Biochemist: The target is ClpS, the ATP-dependent Clp protease adapter from Micrococcales, or possibly one domain of it: MAQQRTQPTRTAVTGPTAPETTPEGGLGLLERPQEQTPWRVLVWNDPVNLMSYVTWVFRTHFGHSQAQAHRLMLQVHEDGRAVVFTGSREEAERHTAAMHGYGLWATFEKDGE

The starting design is an 83-residue minibinder: SPMTLVEWFEILEANGYEMTEELQGMKADVLDRMVASGEPFNPQQRFILEENLEALQEALAEEEEDSEEIRYMINQAEKILAR

The two are predicted to dock like this:
């Protein structure tokens, strides 16, 4: 963890007590602030869905290679769930809805919860 | 009326062609209810039908002579998938 945002050489503001405000870096440069916490989409095991179908969905929707899609499918089958996407909340919502459209059991949540 | 999946599998078996592994686990009565409902097939059902159509087309291509029955099955499956 770099503390570079505590240095007084910031050109924007030196007044706030928060480790904040430089026009050059923004808060993300110091510690990758969680201003936009990644969201993740999980697909859960559902015994009515064939393994080859789930693999096909992951390839078709996410554009994964056969090997990547198969590995994710095995996580669903063997571990009960897999993280299939990480990104913004809006993207996670769209992907979850798409998984529901394919008939898969899916949820989304903030990463780290 | 459209060919049911059960009818399709029965014709496949009668002609010496095996179901795909993915379809061997589906129960015939579930398949019949899916077809009889008149509802559009869901995406997994369509995937299963497409896999079987592909298997029929491969079987036909491996034969040196056309089988009227296999060609009929292919035609019926294509009609179902066109819905």
């Amino acid at each position: 963890m770099a503390q570079q945002r505590t240095q007084p050489t910031r050109t924007a503001v030196t007044g706030p007590t928060a480790p904040e405000t430089t026009p050059e870096g923004g808060l993300g440069l110091l510690e990758r602030p969680q201003e936009q916490t990644p969201w993740r989409v999980l697909v859960w095991n559902d015994p009515v869905n064939l393994m080859s179908y789930v693999t096909w969905v992951f390839r078709t929707h996410f554009g994964h290679s056969q090997a990547q899609a198969h590995r994710l499918m095995l996580q669903v089958h063997e571990d009960g769930r897999a993280v299939v996407f990480t990104g913004s909340r809006e993207e996670a919502e769209r992907h979850t809805a798409a998984m529901h459209g394919y008939g898969l059991w899916a949820t989304f949540e903030k990463d780290g919860e | 009326s459209p060919m049911t999946l059960v009818e399709w599998f029965e014709i496949l078996e009668a002609n010496g062609y095996e179901m795909t592994e993915e379809l061997q686990g589906m129960k015939a009565d579930v398949l019949d209810r899916m077809v009889a409902s008149g509802e559009p097939f869901n995406p997994q059902q369509r995937f299963i039908l497409e896999e079987n159509l592909e298997a029929l087309q491969e079987a036909l291509a491996e034969e040196e002579e056309d089988s009227e029955e296999i060609r009929y099955m292919i035609n019926q499956a294509e009609k179902i998938l066109a819905r």

How does it sit?

Structural biologist: The structures and binding effects here are all computed, with none measured at the bench. The binder's third helix lies against a target loop, Val48 to Leu50, and the neighboring helical residues Ser52, Tyr53, Trp56 and Tyr102. It meets them through its own Pro43, Gln44, Phe47 and Ile48.

Biochemist: Binder Gln44 hydrogen-bonds to target Asn49 and the backbone of Val48 and Leu50, and rests against Tyr53. What does Q44F do?

Structural biologist: It is strongly disfavored by the calculation. No reliable pose emerges, perhaps because a phenyl ring cannot replace the amide's hydrogen bonds.

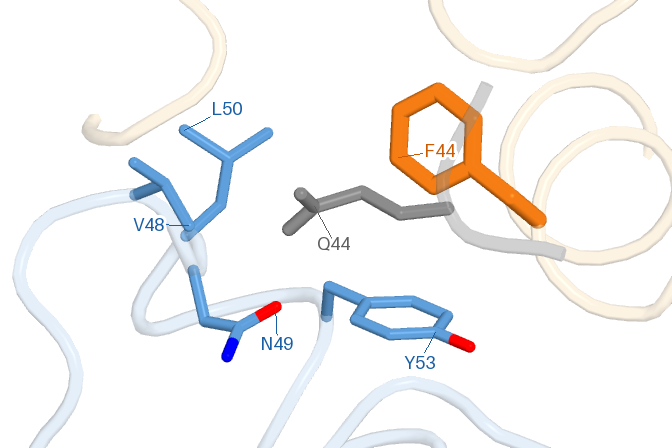
Q44F beside target Val48, Asn49, Leu50 and Tyr53, with the old side chain gray, the new orange and target residues blue. Only one of the repeated predictions is pictured each time, with dashes for its possible hydrogen bonds; the text counts only contacts that most of the models share.

Biochemist: What about N52T/E54K, at two third-helix positions without lasting target contact?

Structural biologist: That is a predicted gain, and it becomes the parent sequence. Neither new residue engages the target, but binder Phe9 now meets target Leu50, and binder Glu13 hydrogen-bonds to target Ser52. The first helix may settle differently, though neither mutation can be credited alone.

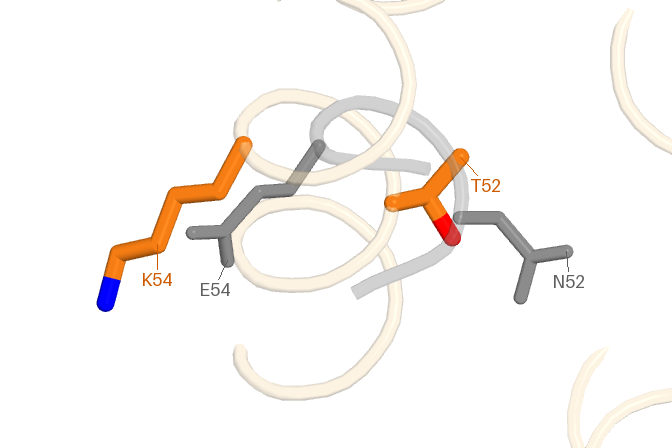
N52T/E54K, with no target residue near enough to draw.

Biochemist: Lys27, in the binder's second helix, also lacks a steady contact. How does K27A fare?

Structural biologist: It is predicted to boost binding greatly and is carried forward. Alanine makes no steady contact either, so the interface doesn't explain this. Its preference for helices might stabilize the fold.

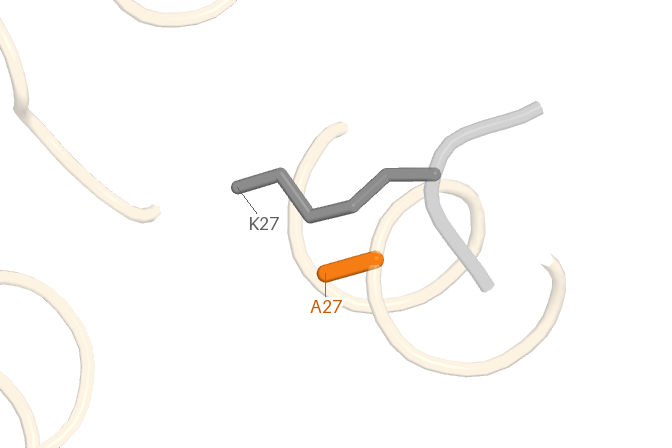
K27A, with no target residue nearby.

Biochemist: In this parent sequence, Gln44 bonds to the target loop's backbone and lies against Asn49, Leu50 and Tyr53. And Q44K?

Structural biologist: A large predicted loss. Lysine keeps only the contact with target Tyr53. An amide both donates and accepts hydrogen bonds, whereas lysine only donates, which probably suits this backbone poorly.

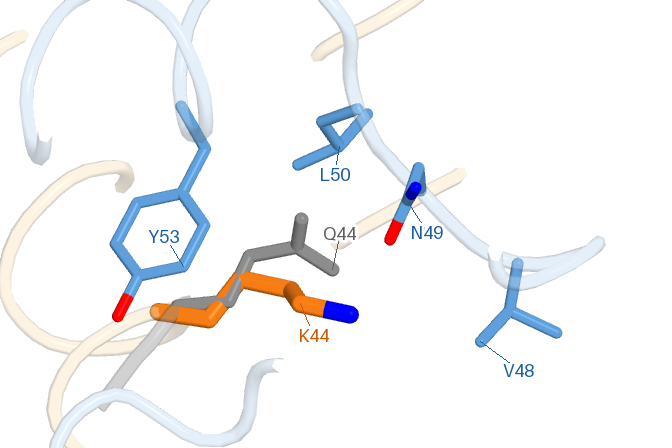
Q44K beside target Val48, Asn49, Leu50 and Tyr53.

Biochemist: What if that same loop-bonding glutamine becomes leucine, Q44L?

Structural biologist: The variant is far less likely to bind, by the model. Leucine touches target Leu50 and Tyr53 but forms no hydrogen bonds, suggesting that similar bulk is not enough.

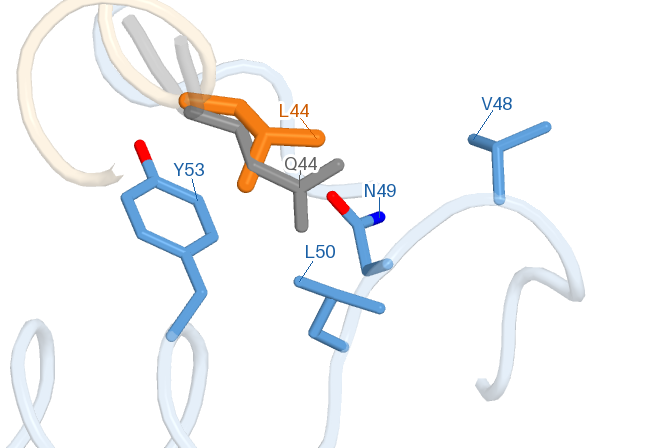
Q44L beside target Val48, Asn49, Leu50 and Tyr53.

Biochemist: Glu10, in the binder's first helix, leans on target Leu50. What happens with E10I?

Structural biologist: Predicted binding is about the same, so Glu10 stays. Isoleucine touches the same leucine, and its more hydrophobic surface apparently adds little.

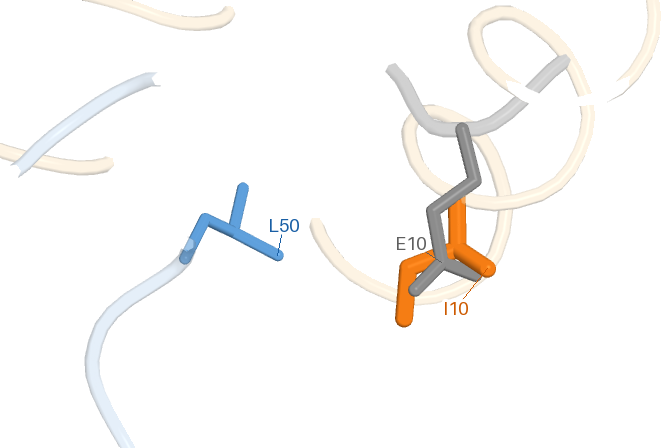
E10I beside target Leu50.

Biochemist: Binder Val6, a turn away, also touches target Leu50. How about V6M?

Structural biologist: The calculation has no real preference, and Val6 remains. Methionine preserves the contact, so either nonpolar side chain seems adequate.

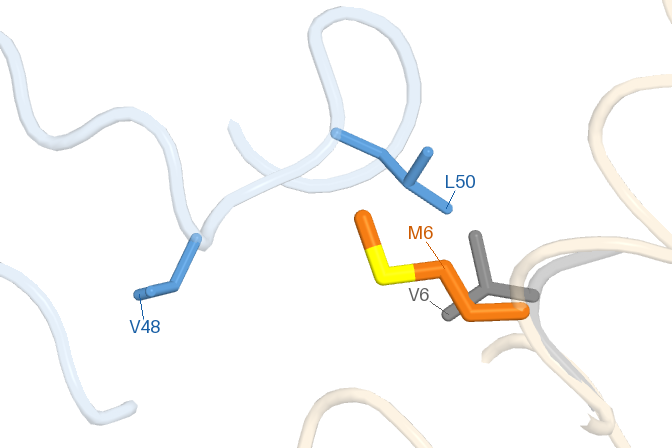
V6M beside target Val48 and Leu50.

Biochemist: Binder Phe47 nestles against target Ser52, Tyr53 and Trp56, and binder Ile48 against target Leu50. What comes of F47I/I48H?

Structural biologist: The pair is predicted to diminish binding sharply, and the binder cannot be placed with confidence. Removing the phenyl ring or putting a polar group against leucine could each hurt, but this variant cannot separate them.

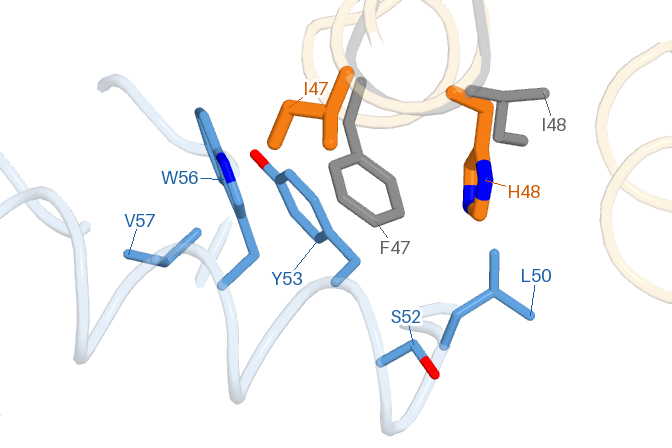
F47I/I48H laid onto the earlier pose, with target Leu50, Ser52, Tyr53, Trp56 and Val57.

Biochemist: E13R/Q44H changes the binder's hydrogen-bond partners for target Ser52 and the loop backbone. How does it compare?

Structural biologist: It is heavily disfavored by the calculation, with no dependable pose to inspect. Histidine may miss glutamine's bonding geometry, and arginine reverses a charge, but their separate effects are unknown.

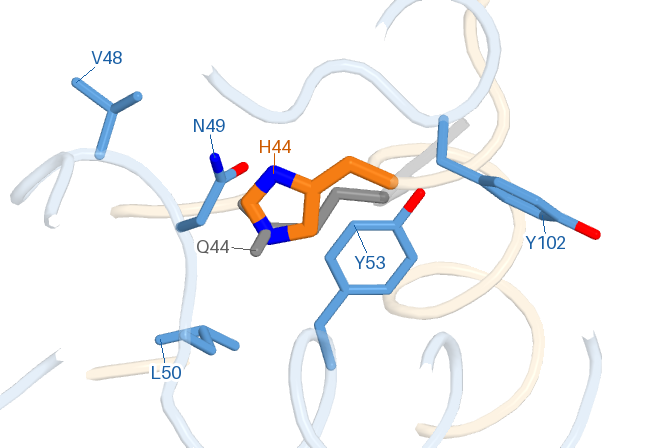
Q44H from this pair, beside target Val48, Asn49, Leu50, Tyr53 and Tyr102.

Biochemist: Met73, in the binder's fourth helix, has no persistent target contact. What does M73L do?

Structural biologist: It is favored by the calculation and joins the parent sequence. Leucine also stays off the target, so contacts offer no explanation. Better packing among the binder's helices is one possibility.

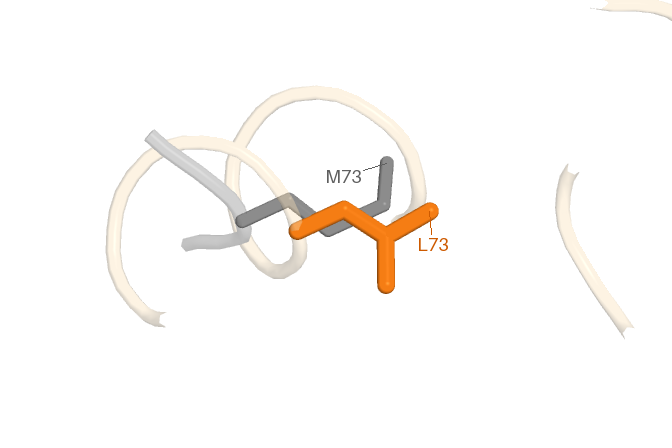
M73L, with no target residue nearby.

Biochemist: And F47I alone, replacing the ring that meets target Ser52, Tyr53 and Trp56?

Structural biologist: That brings a large predicted loss, even with binder Ile48 intact. The pose is uncertain, but a short, branched side chain plausibly cannot cover the target's aromatic patch.

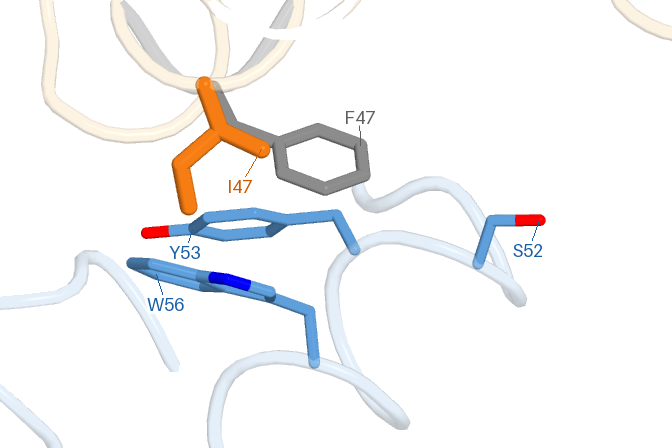
F47I laid onto the earlier pose, with target Ser52, Tyr53 and Trp56.

Biochemist: Tyr17, in a binder loop, grazes target Ser52, while binder Pro43 rests on target Tyr102. What about Y17W/P43V?

Structural biologist: It is less likely to bind, by the model. Tryptophan finds no steady partner, valine touches target Tyr53 and Tyr102, and the binder shifts. Its Glu10 picks up target Leu50 while its Phe9 loses a contact with target Ser52. The shift may be the cost, though either mutation could be responsible.

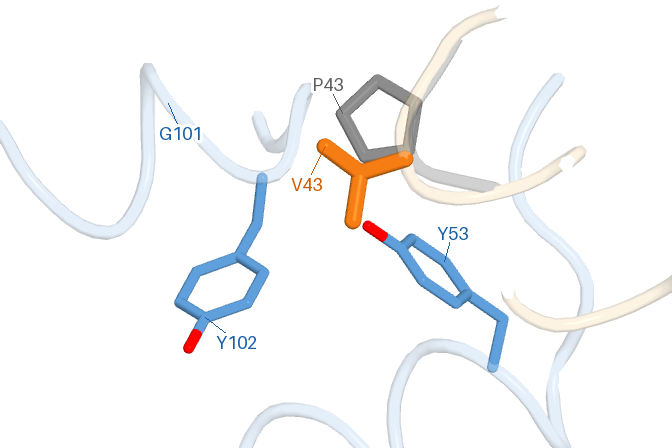
P43V from this pair, beside target Tyr53, Gly101 and Tyr102.

Biochemist: Binder Glu13 hydrogen-bonds to target Ser52. How does E13Q fare?

Structural biologist: It is predicted to diminish binding. Glutamine keeps the bond, but binder Phe9 slips off that serine. A charged carboxylate may be the better partner for Ser52.

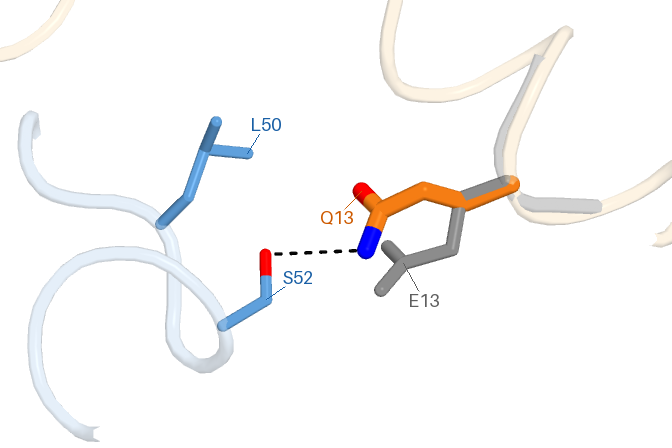
E13Q, with the old binder laid onto the new pose, beside target Leu50 and Ser52.

Biochemist: What does Q44V do, where glutamine bonds to the target loop?

Structural biologist: The predicted loss is large. Valine touches only target Tyr53, presumably being too short to reach the loop, and its side chain cannot hydrogen-bond.

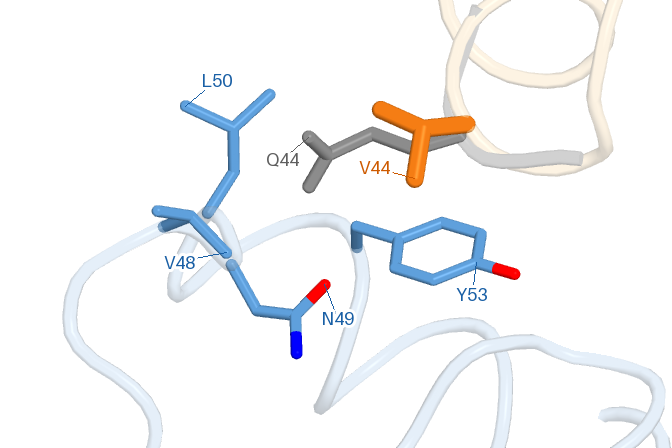
Q44V beside target Val48, Asn49, Leu50 and Tyr53.

Biochemist: Suppose the binder's ring against target Ser52, Tyr53 and Trp56 becomes methionine, F47M?

Structural biologist: The calculation strongly disfavors it. Methionine retains both aromatic neighbors but loses the serine, and binder Gln44 loses its bond to target Val48 and its contact with Asn49. The rigid ring may help position the glutamine.

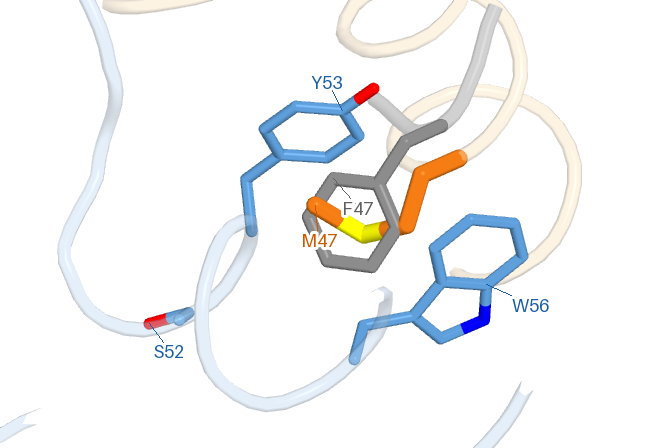
F47M beside target Ser52, Tyr53 and Trp56.

Biochemist: And Y17L, at the binder tyrosine that brushes target Ser52?

Structural biologist: Predicted binding hardly changes, so the parent sequence stands. Leucine has no lasting contact, binder Glu10 gains target Leu50, and binder Phe9 loses target Ser52. The tyrosine's light touch seems dispensable.

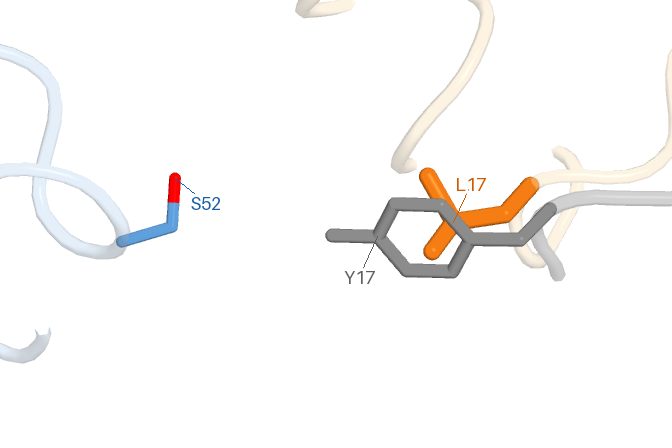
Y17L beside target Ser52.

Biochemist: With Leu73 in the parent sequence, Gln44 still bonds to the target backbone. What does Q44K do here?

Structural biologist: Again it is far less likely to bind, by the model. Lysine hydrogen-bonds to target Asn49 and touches Tyr53, while binder Phe9 loses target Ser52. The new bond apparently cannot replace those to the backbone.

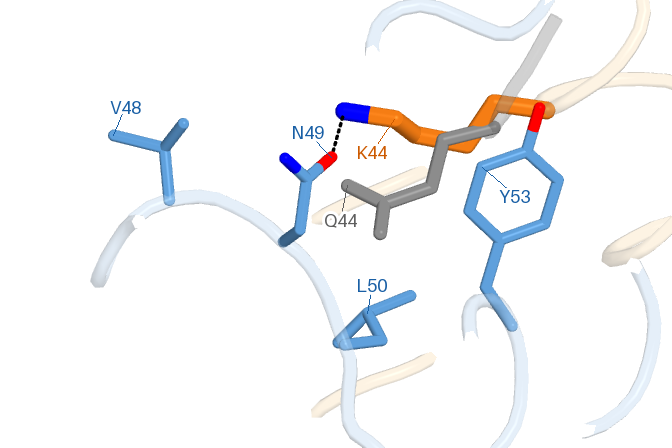
Q44K in the Leu73 binder, beside target Val48, Asn49, Leu50 and Tyr53.

Biochemist: Which design ranks best overall?

Structural biologist: K27A/N52T/E54K/M73L, a large predicted gain over the start: SPMTLVEWFEILEANGYEMTEELQGMAADVLDRMVASGEPFNPQQRFILEETLKALQEALAEEEEDSEEIRYLINQAEKILAR

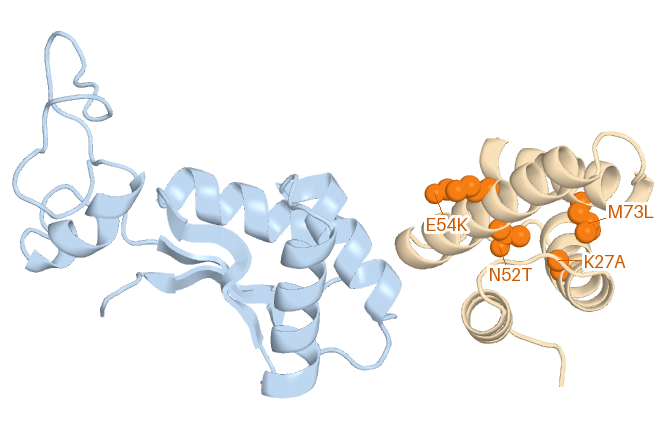
The final complex, with the target pale blue, the binder pale orange and side chains that differ from the start as orange spheres.

Biochemist: So what does this target want from a binder?

Structural biologist: The predictions favor glutamine at binder position 44, bonding to the backbone of target Val48 and Leu50, and phenylalanine at 47, covering target Ser52, Tyr53 and Trp56. Glutamate is preferred to glutamine at binder position 13, opposite that serine. In the best design, the binder's nonpolar Val6, Phe9 and Ile48 surround target Leu50, and its Pro43 meets target Tyr102.

Binder positions 6, 10 and 17 tolerate the single mutations tried, while the predicted gains come from positions without steady target contact, possibly by supporting the fold. What the predictions say to avoid is trading the binder's Gln44 amide for a hydrophobic or positive side chain, or its Phe47 ring for a nonaromatic one.